# Nanobody design against a DUF2470 domain-containing protein

The target is a DUF2470 domain-containing protein from Candidatus Kaiserbacteria bacterium.

Target sequence: MEKAVLYKVKPGQWNTWKEWCTEINTTLREEAILTLEEEQVLHELALGFSLGDDQYVIGFMQGECLPANTAHEINQKHRNMREQCLEKIDYAETLYNIQR

Starting nanobody, numbered sequentially along the chain: QVQLVETGGGLVQPGGSLRLSCAASGFDFDESMMGWARQVPGKGLEWVSYIFQSGRIYYQDSVKGRFTISRDNAKSTVYLQMNSLKPEDTAVYYCATYGYDSTTRTPYGSWGQGTQVTVSS

In silico complex, binder last:
Amino acid sequence: MEKAVLYKVKPGQWNTWKEWCTEINTTLREEAILTLEEEQVLHELALGFSLGDDQYVIGFMQGECLPANTAHEINQKHRNMREQCLEKIDYAETLYNIQR
Amino acid sequence: QVQLVETGGGLVQPGGSLRLSCAASGFDFDESMMGWARQVPGKGLEWVSYIFQSGRIYYQDSVKGRFTISRDNAKSTVYLQMNSLKPEDTAVYYCATYGYDSTTRTPYGSWGQGTQVTVSS
Repeated sequence: MEKAVLYKVKPGQWNTWKEWCTEINTTLREEAILTLEEEQVLHELALGFSLGDDQYVIGFMQGECLPANTAHEINQKHRNMREQCLEKIDYAETLYNIQR
Repeated sequence: QVQLVETGGGLVQPGGSLRLSCAASGFDFDESMMGWARQVPGKGLEWVSYIFQSGRIYYQDSVKGRFTISRDNAKSTVYLQMNSLKPEDTAVYYCATYGYDSTTRTPYGSWGQGTQVTVSS
């Protein structure tokens, strides 16, 4: 199954959020992959875009998407960064899903 | 083409100092994270220090208080001042970058070819 969430970036938090994403993709990448295995997430990504002066994020996950283990520091930091930087807007509806 | 060229490595006695430099070209240096990783003999690659475009800095615990990272955006250069060097700091040190390309809207990363630091009596 897949889940997608739309977020609006809180004022002044776009660079803070991107720096966190950089850490996920670089210095924390191996730890992040281990948490995905534990949560049975096959694919996770975050997409960003701007509309006018505002920034938005789409968070996407595919797999069983089991709950994150909150004992892991990376999961605690990820939640704290989402709460600091992002405002959840809505869940996306799946319109089609084709995989090769 | 992204290029990262490290200089400043060499042989130094324990307690000594070295300053590494990394000259960067081919990307938007001001909008990129810059950092240093090292390959210790017989071990994997590990992050030593990195500095974001915002000025936020990370240091590995083993180097805190001894190493200082800095960047000069006018010269597109990142530095690592290494003081109180220990034999366990012996490694190949790599300059690294990570950024977001606004034209392609994709992330990019690259590594330099490395500079040897040897701390030995």

All structures and binding outcomes here are computed predictions, not measurements.

## 1. Tyr50Asn/Gln53Asn/Tyr98Asp

In the binder's CDR2, Tyr50 packs against and hydrogen-bonds to target Glu23 and Thr27, while Gln53 grazes Glu19. Tyr98 in CDR3 rests on target Thr22, Asn25 and Thr26 and hydrogen-bonds to Asn25.

With the starting sequence as the baseline, these substitutions lower predicted affinity and are dropped. No reliable pose emerges. Losing two rings at once, while adding negative charge near an acidic helix, is a plausible cause.

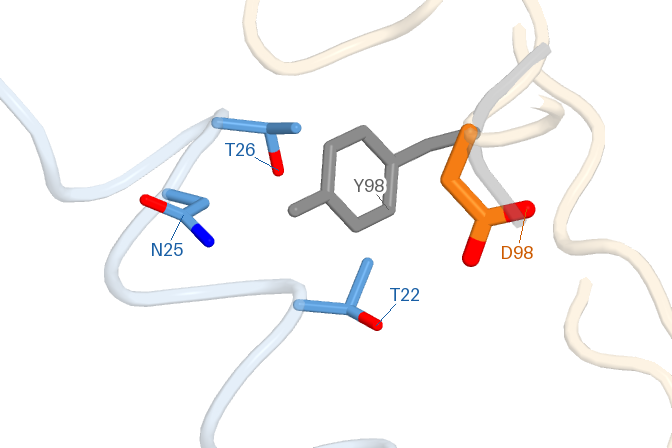
Tyr98Asp is overlaid on the parent pose near target Thr22, Asn25 and Thr26, with the old side chain gray, the new one orange and target residues blue. Here and below, any dashes link polar atoms that lie close in one sampled model; a bond that most other predictions lack is treated as absent in the text.

## 2. Tyr98Lys

Consider Tyr98Lys alone, which replaces the ring lying on target Thr22, Asn25 and Thr26 with a flexible cation.

It tends to worsen predicted binding, so Tyr98 stays. The binder's placement becomes uncertain. This patch is polar but uncharged, and probably suits a flat hydrogen-bonding group better than a charge with no immediate partner.

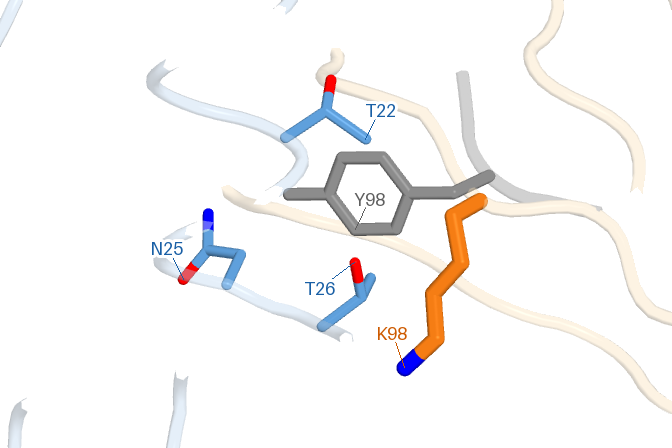
Tyr98Lys is overlaid on the parent pose beside target Thr22, Asn25 and Thr26.

## 3. Tyr50Arg/Tyr98Phe/Tyr100Phe

Arginine replaces the binder tyrosine facing target Glu23 and Thr27, and two CDR3 tyrosines lose their hydroxyls. Tyr98 hydrogen-bonds to target Asn25; Tyr100 packs on Lys18 and hydrogen-bonds to the Lys18 and Thr22 backbone and the Thr22 side chain.

Following these substitutions, the modelled complex is less stable, and the parent sequence stands. There is no dependable pose. Lost polar anchoring in CDR3 could be responsible, but so could the arginine.

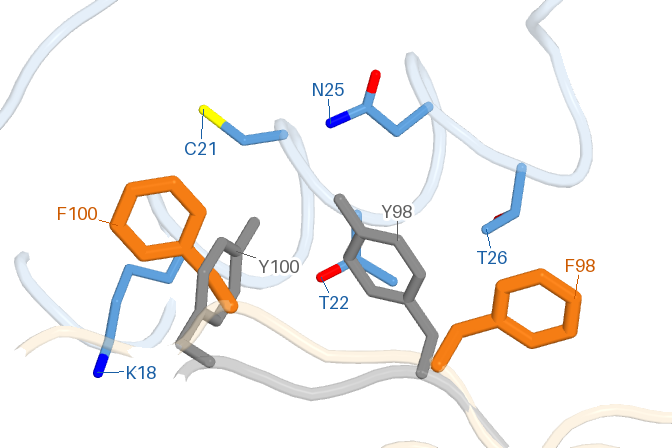
Tyr98Phe and Tyr100Phe are overlaid on the parent pose near target Lys18, Thr22, Asn25 and Thr26.

## 4. Met33Phe/Ser102Thr/Gly109Leu

Met33 in CDR1 packs against target Thr22. Ser102 and Gly109 in CDR3 make no lasting contact.

The substitutions leave the binder's predicted hold tighter, and this variant becomes the parent sequence. Phe33 spans target Thr22 and Thr27, Leu109 and framework Trp47 both reach Thr26, and Thr102 stays clear. Fuller coverage of the threonine methyl groups likely helps, though no single substitution can be credited.

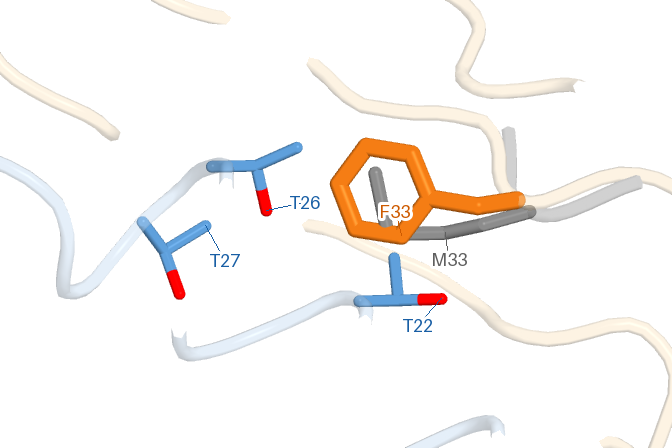
Met33Phe is shown with target Thr22, Thr26 and Thr27.

## 5. Tyr98His

Histidine puts a smaller, nitrogen-bearing ring in place of the binder tyrosine that covers target Thr22, Asn25 and Thr26 and bonds to Asn25.

After Tyr98His, the binder is expected to gain affinity over the parent sequence, and the substitution is kept. His98 preserves those contacts and adds a hydrogen bond to Thr22. Binder Phe33 now reaches Thr26, while Tyr50 loses its bond to Thr27. A compact ring with two polar atoms seems well matched to this patch, offering a shape that aspartate and lysine lack.

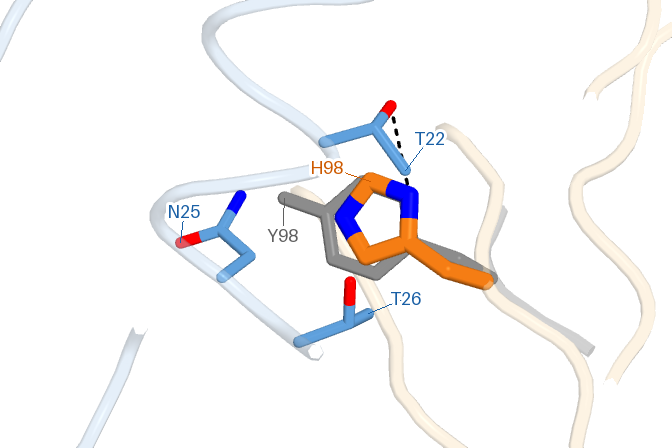
Tyr98His is shown with target Thr22, Asn25 and Thr26.

## 6. Phe33Leu/Arg56Asn

Binder Phe33 covers target Thr22, Thr26 and Thr27. Arg56 in CDR2 forms salt bridges with target Glu19 and Glu23, although it also lies near the like-charged Lys77.

The Phe33Leu/Arg56Asn variant is predicted to bind much worse and is discarded. It has no trustworthy pose. Leucine offers less surface and asparagine cannot pair charges with the glutamates; either loss could outweigh any relief from Lys77.

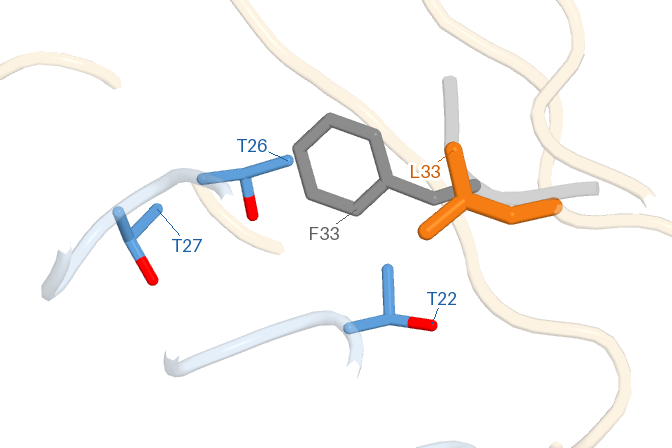
Phe33Leu is shown with target Thr22, Thr26 and Thr27.

## 7. Phe52Leu/Arg56Leu/Tyr100Leu

Phe52 in CDR2 lies along the target helix at Glu19, Thr22 and Glu23. Arg56 pairs with those glutamates, and Tyr100 packs on target Lys18.

Against the parent sequence, the three leucines sharply lower predicted affinity and are not retained. The binder finds no convincing position. Generic hydrophobic bulk apparently cannot replace this combination of flat rings and complementary charge.

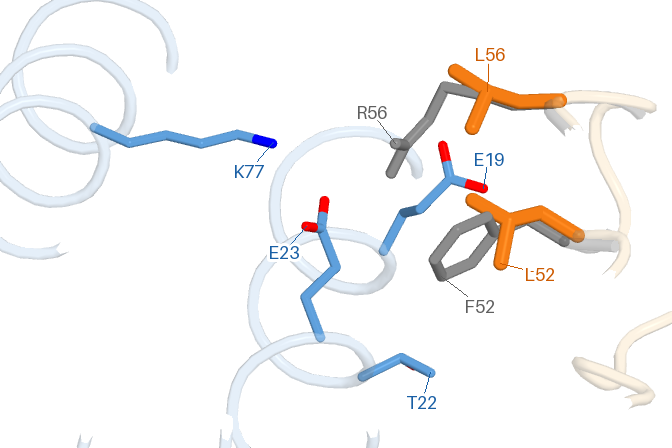
Phe52Leu and Arg56Leu are overlaid on the parent pose near target Glu19, Thr22, Glu23 and Lys77.

## 8. Ser54Glu/Tyr100Asp/Leu109Val

Consider two new acids and a shortened leucine. In the parent sequence, Ser54 of CDR2 hydrogen-bonds to target Glu19, Tyr100 rests on Lys18, and Leu109 only brushes Asn25 and Thr26.

The combination worsens predicted binding greatly and is set aside. No pose is well defined. Glu54 would likely repel Glu19, and Asp100 gives up ring packing even if it could approach Lys18.

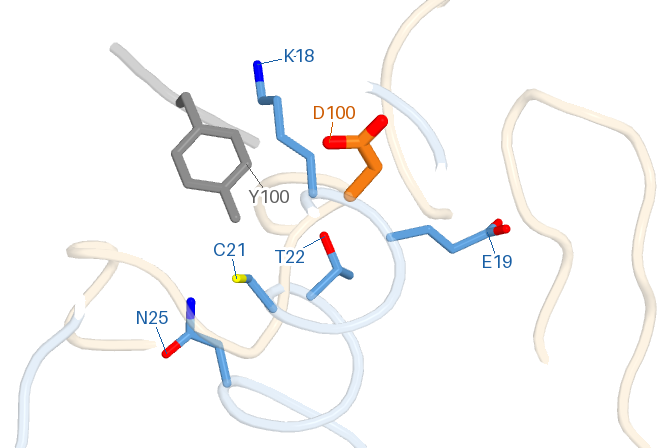
Tyr100Asp is overlaid on the parent pose near target Lys18, Glu19, Thr22 and Asn25.

## 9. Tyr50Gly/Thr106Ser

Binder Tyr50 now only packs against target Thr27, and Thr106 in CDR3 has no persistent contact.

Following Tyr50Gly/Thr106Ser, the modelled complex is more stable, making this the new parent sequence. Neither new residue touches the target steadily. However, binder Gln53 gains packing and a hydrogen bond at Thr22, and Ser54 adds a backbone hydrogen bond with Glu19. Removing the side chain at 50 may let CDR2 settle onto the helix, though the contribution of Ser106 is not separated.

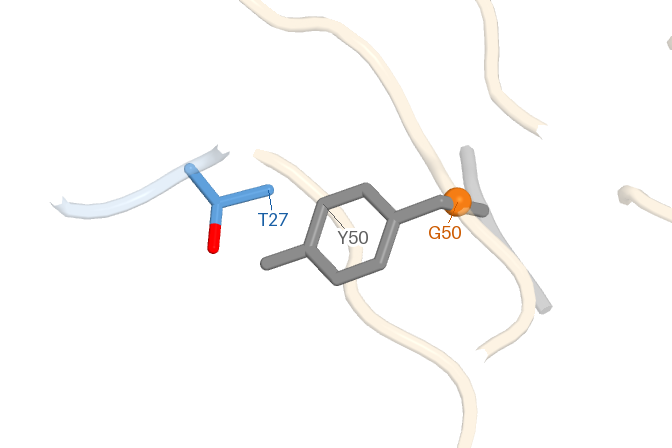
Tyr50Gly is shown with target Thr27.

## 10. Ser54Phe

Binder Ser54 engages target Glu19 through both side-chain and backbone hydrogen bonds.

Ser54Phe leaves the predicted hold looser, so serine stays. Phe54 keeps the backbone bond and packs on target Asn15 and Glu19, and binder Gln53 and Gly55 add contacts with Glu19. But the hydroxyl bond disappears, along with the Arg56 salt bridge to Glu19, Gln53 packing on Thr22 and Phe33 packing on Thr27. The bulky ring appears to shift the loop, costing more than it gains.

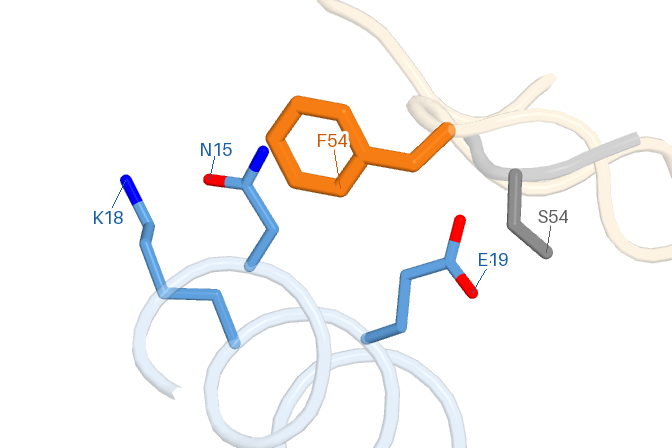
Ser54Phe is shown with target Asn15, Lys18 and Glu19.

## 11. Gln53Tyr/His98Arg/Pro107Leu

Binder Gln53 packs on and bonds to target Thr22 and makes a backbone hydrogen bond with Glu19. His98 bonds to Thr22 and Asn25 and touches Thr26, while Pro107 in CDR3 skims Asn25.

After these substitutions, the binder shows a large predicted loss in affinity, and the parent sequence is retained. The pose is unresolved. Arginine may suit position 98 as poorly as lysine does, but the other changes confound that reading.

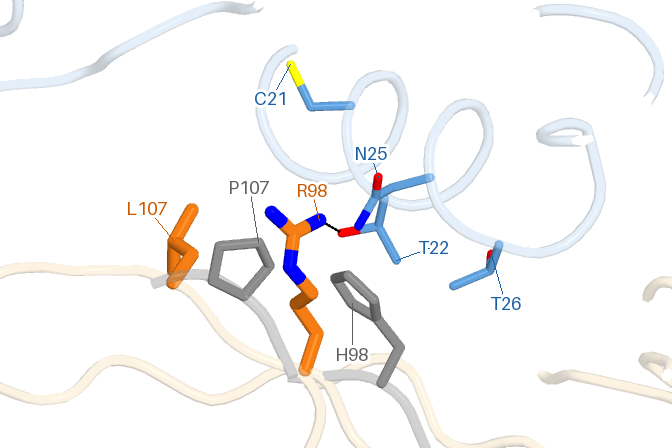
His98Arg and Pro107Leu are shown with target Cys21, Thr22, Asn25 and Thr26.

## 12. Phe52Arg/Leu109Gly

Binder Phe52 packs across target Glu19, Thr22 and Glu23, whereas Leu109 makes only glancing contact with Asn25 and Thr26.

This variant is computed to bind far worse and is not carried forward. No credible pose remains. Although arginine complements glutamate in charge, position 52 may need a flat nonpolar face against the helix. Glycine at 109 could also loosen CDR3.

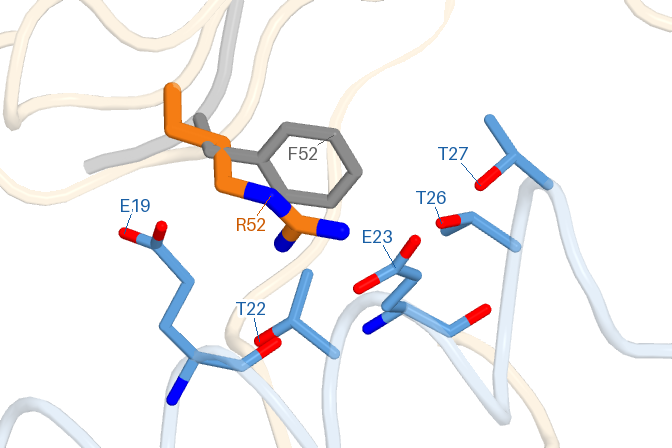
Phe52Arg is overlaid on the parent pose near target Glu19, Thr22 and Glu23.

## 13. Phe52His/Tyr100Phe

Both positions keep a ring. Binder Phe52 covers target Glu19, Thr22 and Glu23; Tyr100 packs on Lys18 and hydrogen-bonds to Thr22 and the helix backbone.

Relative to the parent sequence, the pair lowers predicted affinity steeply and is dropped. The binder cannot be placed reliably. Aromaticity alone seems insufficient: histidine is smaller and more polar than Phe52, and Phe100 cannot make the hydroxyl's bonds.

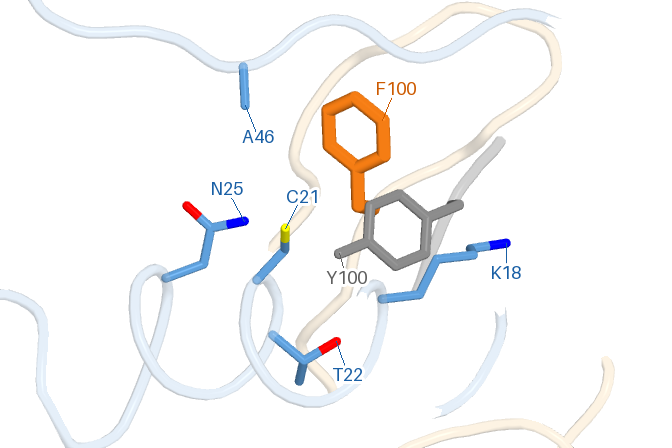
Tyr100Phe is overlaid on the parent pose near target Lys18, Cys21, Thr22 and Asn25.

## 14. Tyr100Trp

Consider Tyr100Trp, which enlarges the binder ring on target Lys18 and removes the hydroxyl that bonds to Thr22 and the helix backbone.

It tends to leave predicted binding about the same, and the parent sequence keeps Tyr100. Trp100 still packs on Lys18 but lacks the hydrogen bonds, and binder Phe33 loses contact with Thr27. Those bonds are therefore unlikely to be essential; the broader ring may compensate for them.

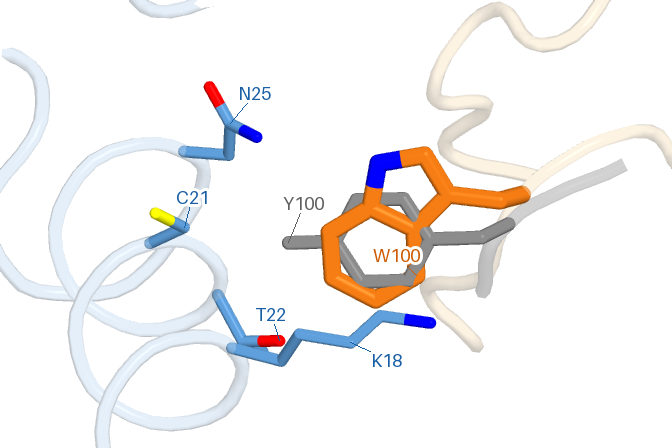
Tyr100Trp is shown with target Lys18, Cys21, Thr22 and Asn25.

## 15. Phe52Asn/Gln53Lys

These binder neighbours both pack on target Thr22. Phe52 also covers Glu19 and Glu23, and Gln53 hydrogen-bonds to Thr22 and, through the backbone, to Glu19.

Following Phe52Asn/Gln53Lys, the modelled complex is much less stable, so neither is kept. No clear binding mode appears. The result fits a need for the ring at 52, although losing the glutamine amide may also matter.

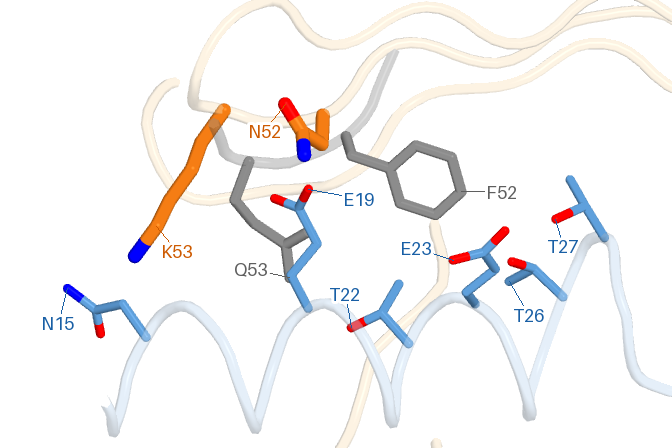
Phe52Asn and Gln53Lys are overlaid on the parent pose near target Glu19, Thr22 and Glu23.

## 16. Phe52Tyr/Ser54Gly

This variant adds a hydroxyl to the binder ring on target Glu19, Thr22 and Glu23, and removes the Ser54 hydroxyl that bonds to Glu19.

It leaves the predicted hold looser, and the parent sequence stands. Tyr52 keeps the packing and adds a hydrogen bond to target Thr27, while Gly54 retains only the backbone bond. Since Ser54Phe also sacrifices the hydroxyl, that loss is a reasonable suspect, but Tyr52 is not tested alone.

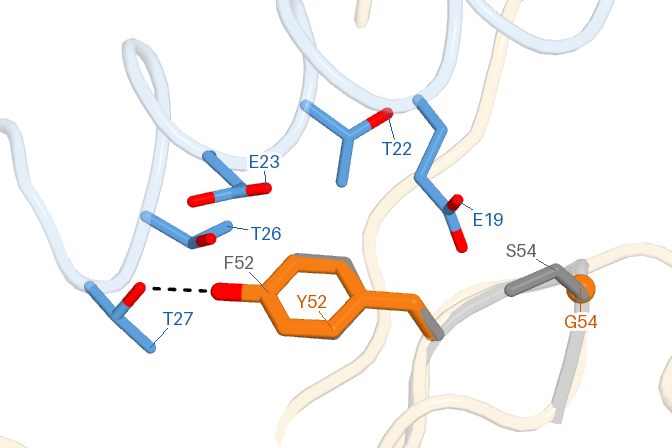
Phe52Tyr and Ser54Gly are shown with target Glu19, Thr22, Glu23 and Thr27.

## 17. Tyr58Val/Tyr100Asp

Tyr58 in CDR2 packs against target Thr27, and Tyr100 holds Lys18 and Thr22 at the other end of the site.

After these substitutions, the binder is expected to lose much affinity, and both are discarded. The pose is again uncertain. Shrinking both rings probably removes packing from opposite edges of the interface.

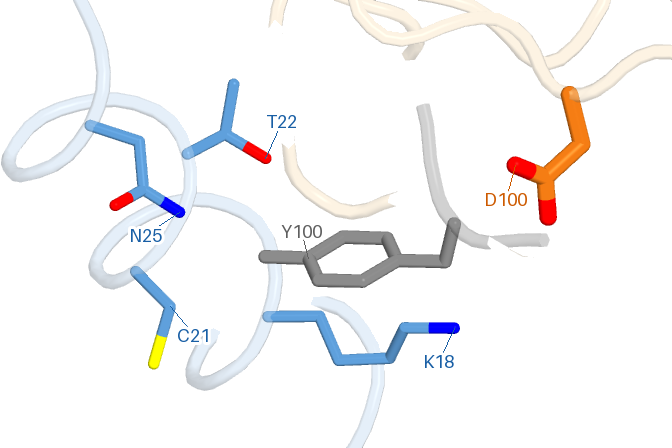
Tyr100Asp is overlaid on the parent pose near target Lys18, Cys21, Thr22 and Asn25.

## The final design and what the target favors

The best design is variant 9, carrying Met33Phe/Tyr50Gly/Tyr98His/Ser102Thr/Thr106Ser/Gly109Leu. Its interface is confidently modelled, and it is predicted to bind far better than the start.

Final sequence: QVQLVETGGGLVQPGGSLRLSCAASGFDFDESFMGWARQVPGKGLEWVSGIFQSGRIYYQDSVKGRFTISRDNAKSTVYLQMNSLKPEDTAVYYCATHGYDTTTRSPYLSWGQGTQVTVSS

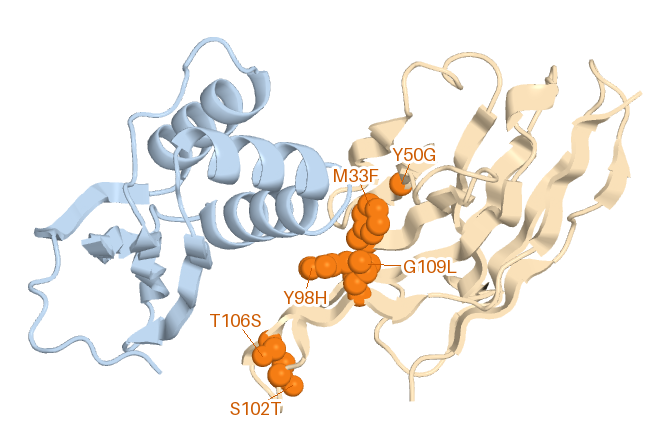
The final complex shows the target in pale blue and the binder in pale orange, with substituted side chains as orange spheres.

The predictions favor a binder that covers the target helix from Lys18 to Asn25, centred on Thr22, together with the adjoining loop at Thr26 and Thr27. Rings supply most of the packing: binder Phe33 across the threonines, Phe52 along the helix, and Trp47 and Tyr58 on the loop. Position 98 does best with histidine, which bonds to both Thr22 and Asn25, and position 100 accepts tyrosine or tryptophan against Lys18.

On the acidic side, the favored arrangement has Arg56 pairing with target Glu19 and Glu23, Ser54 offering a hydroxyl to Glu19, and Gln53 bonding to Thr22. Glycine at 50 may give this loop room to seat.

The predictions argue against lysine at 98 and phenylalanine at 54, each tested alone. Evidence from combined substitutions also disfavors other charges at 98, acids at 54 or 100, removing Arg56, and replacing the rings at 52 or 100 with smaller or flexible side chains.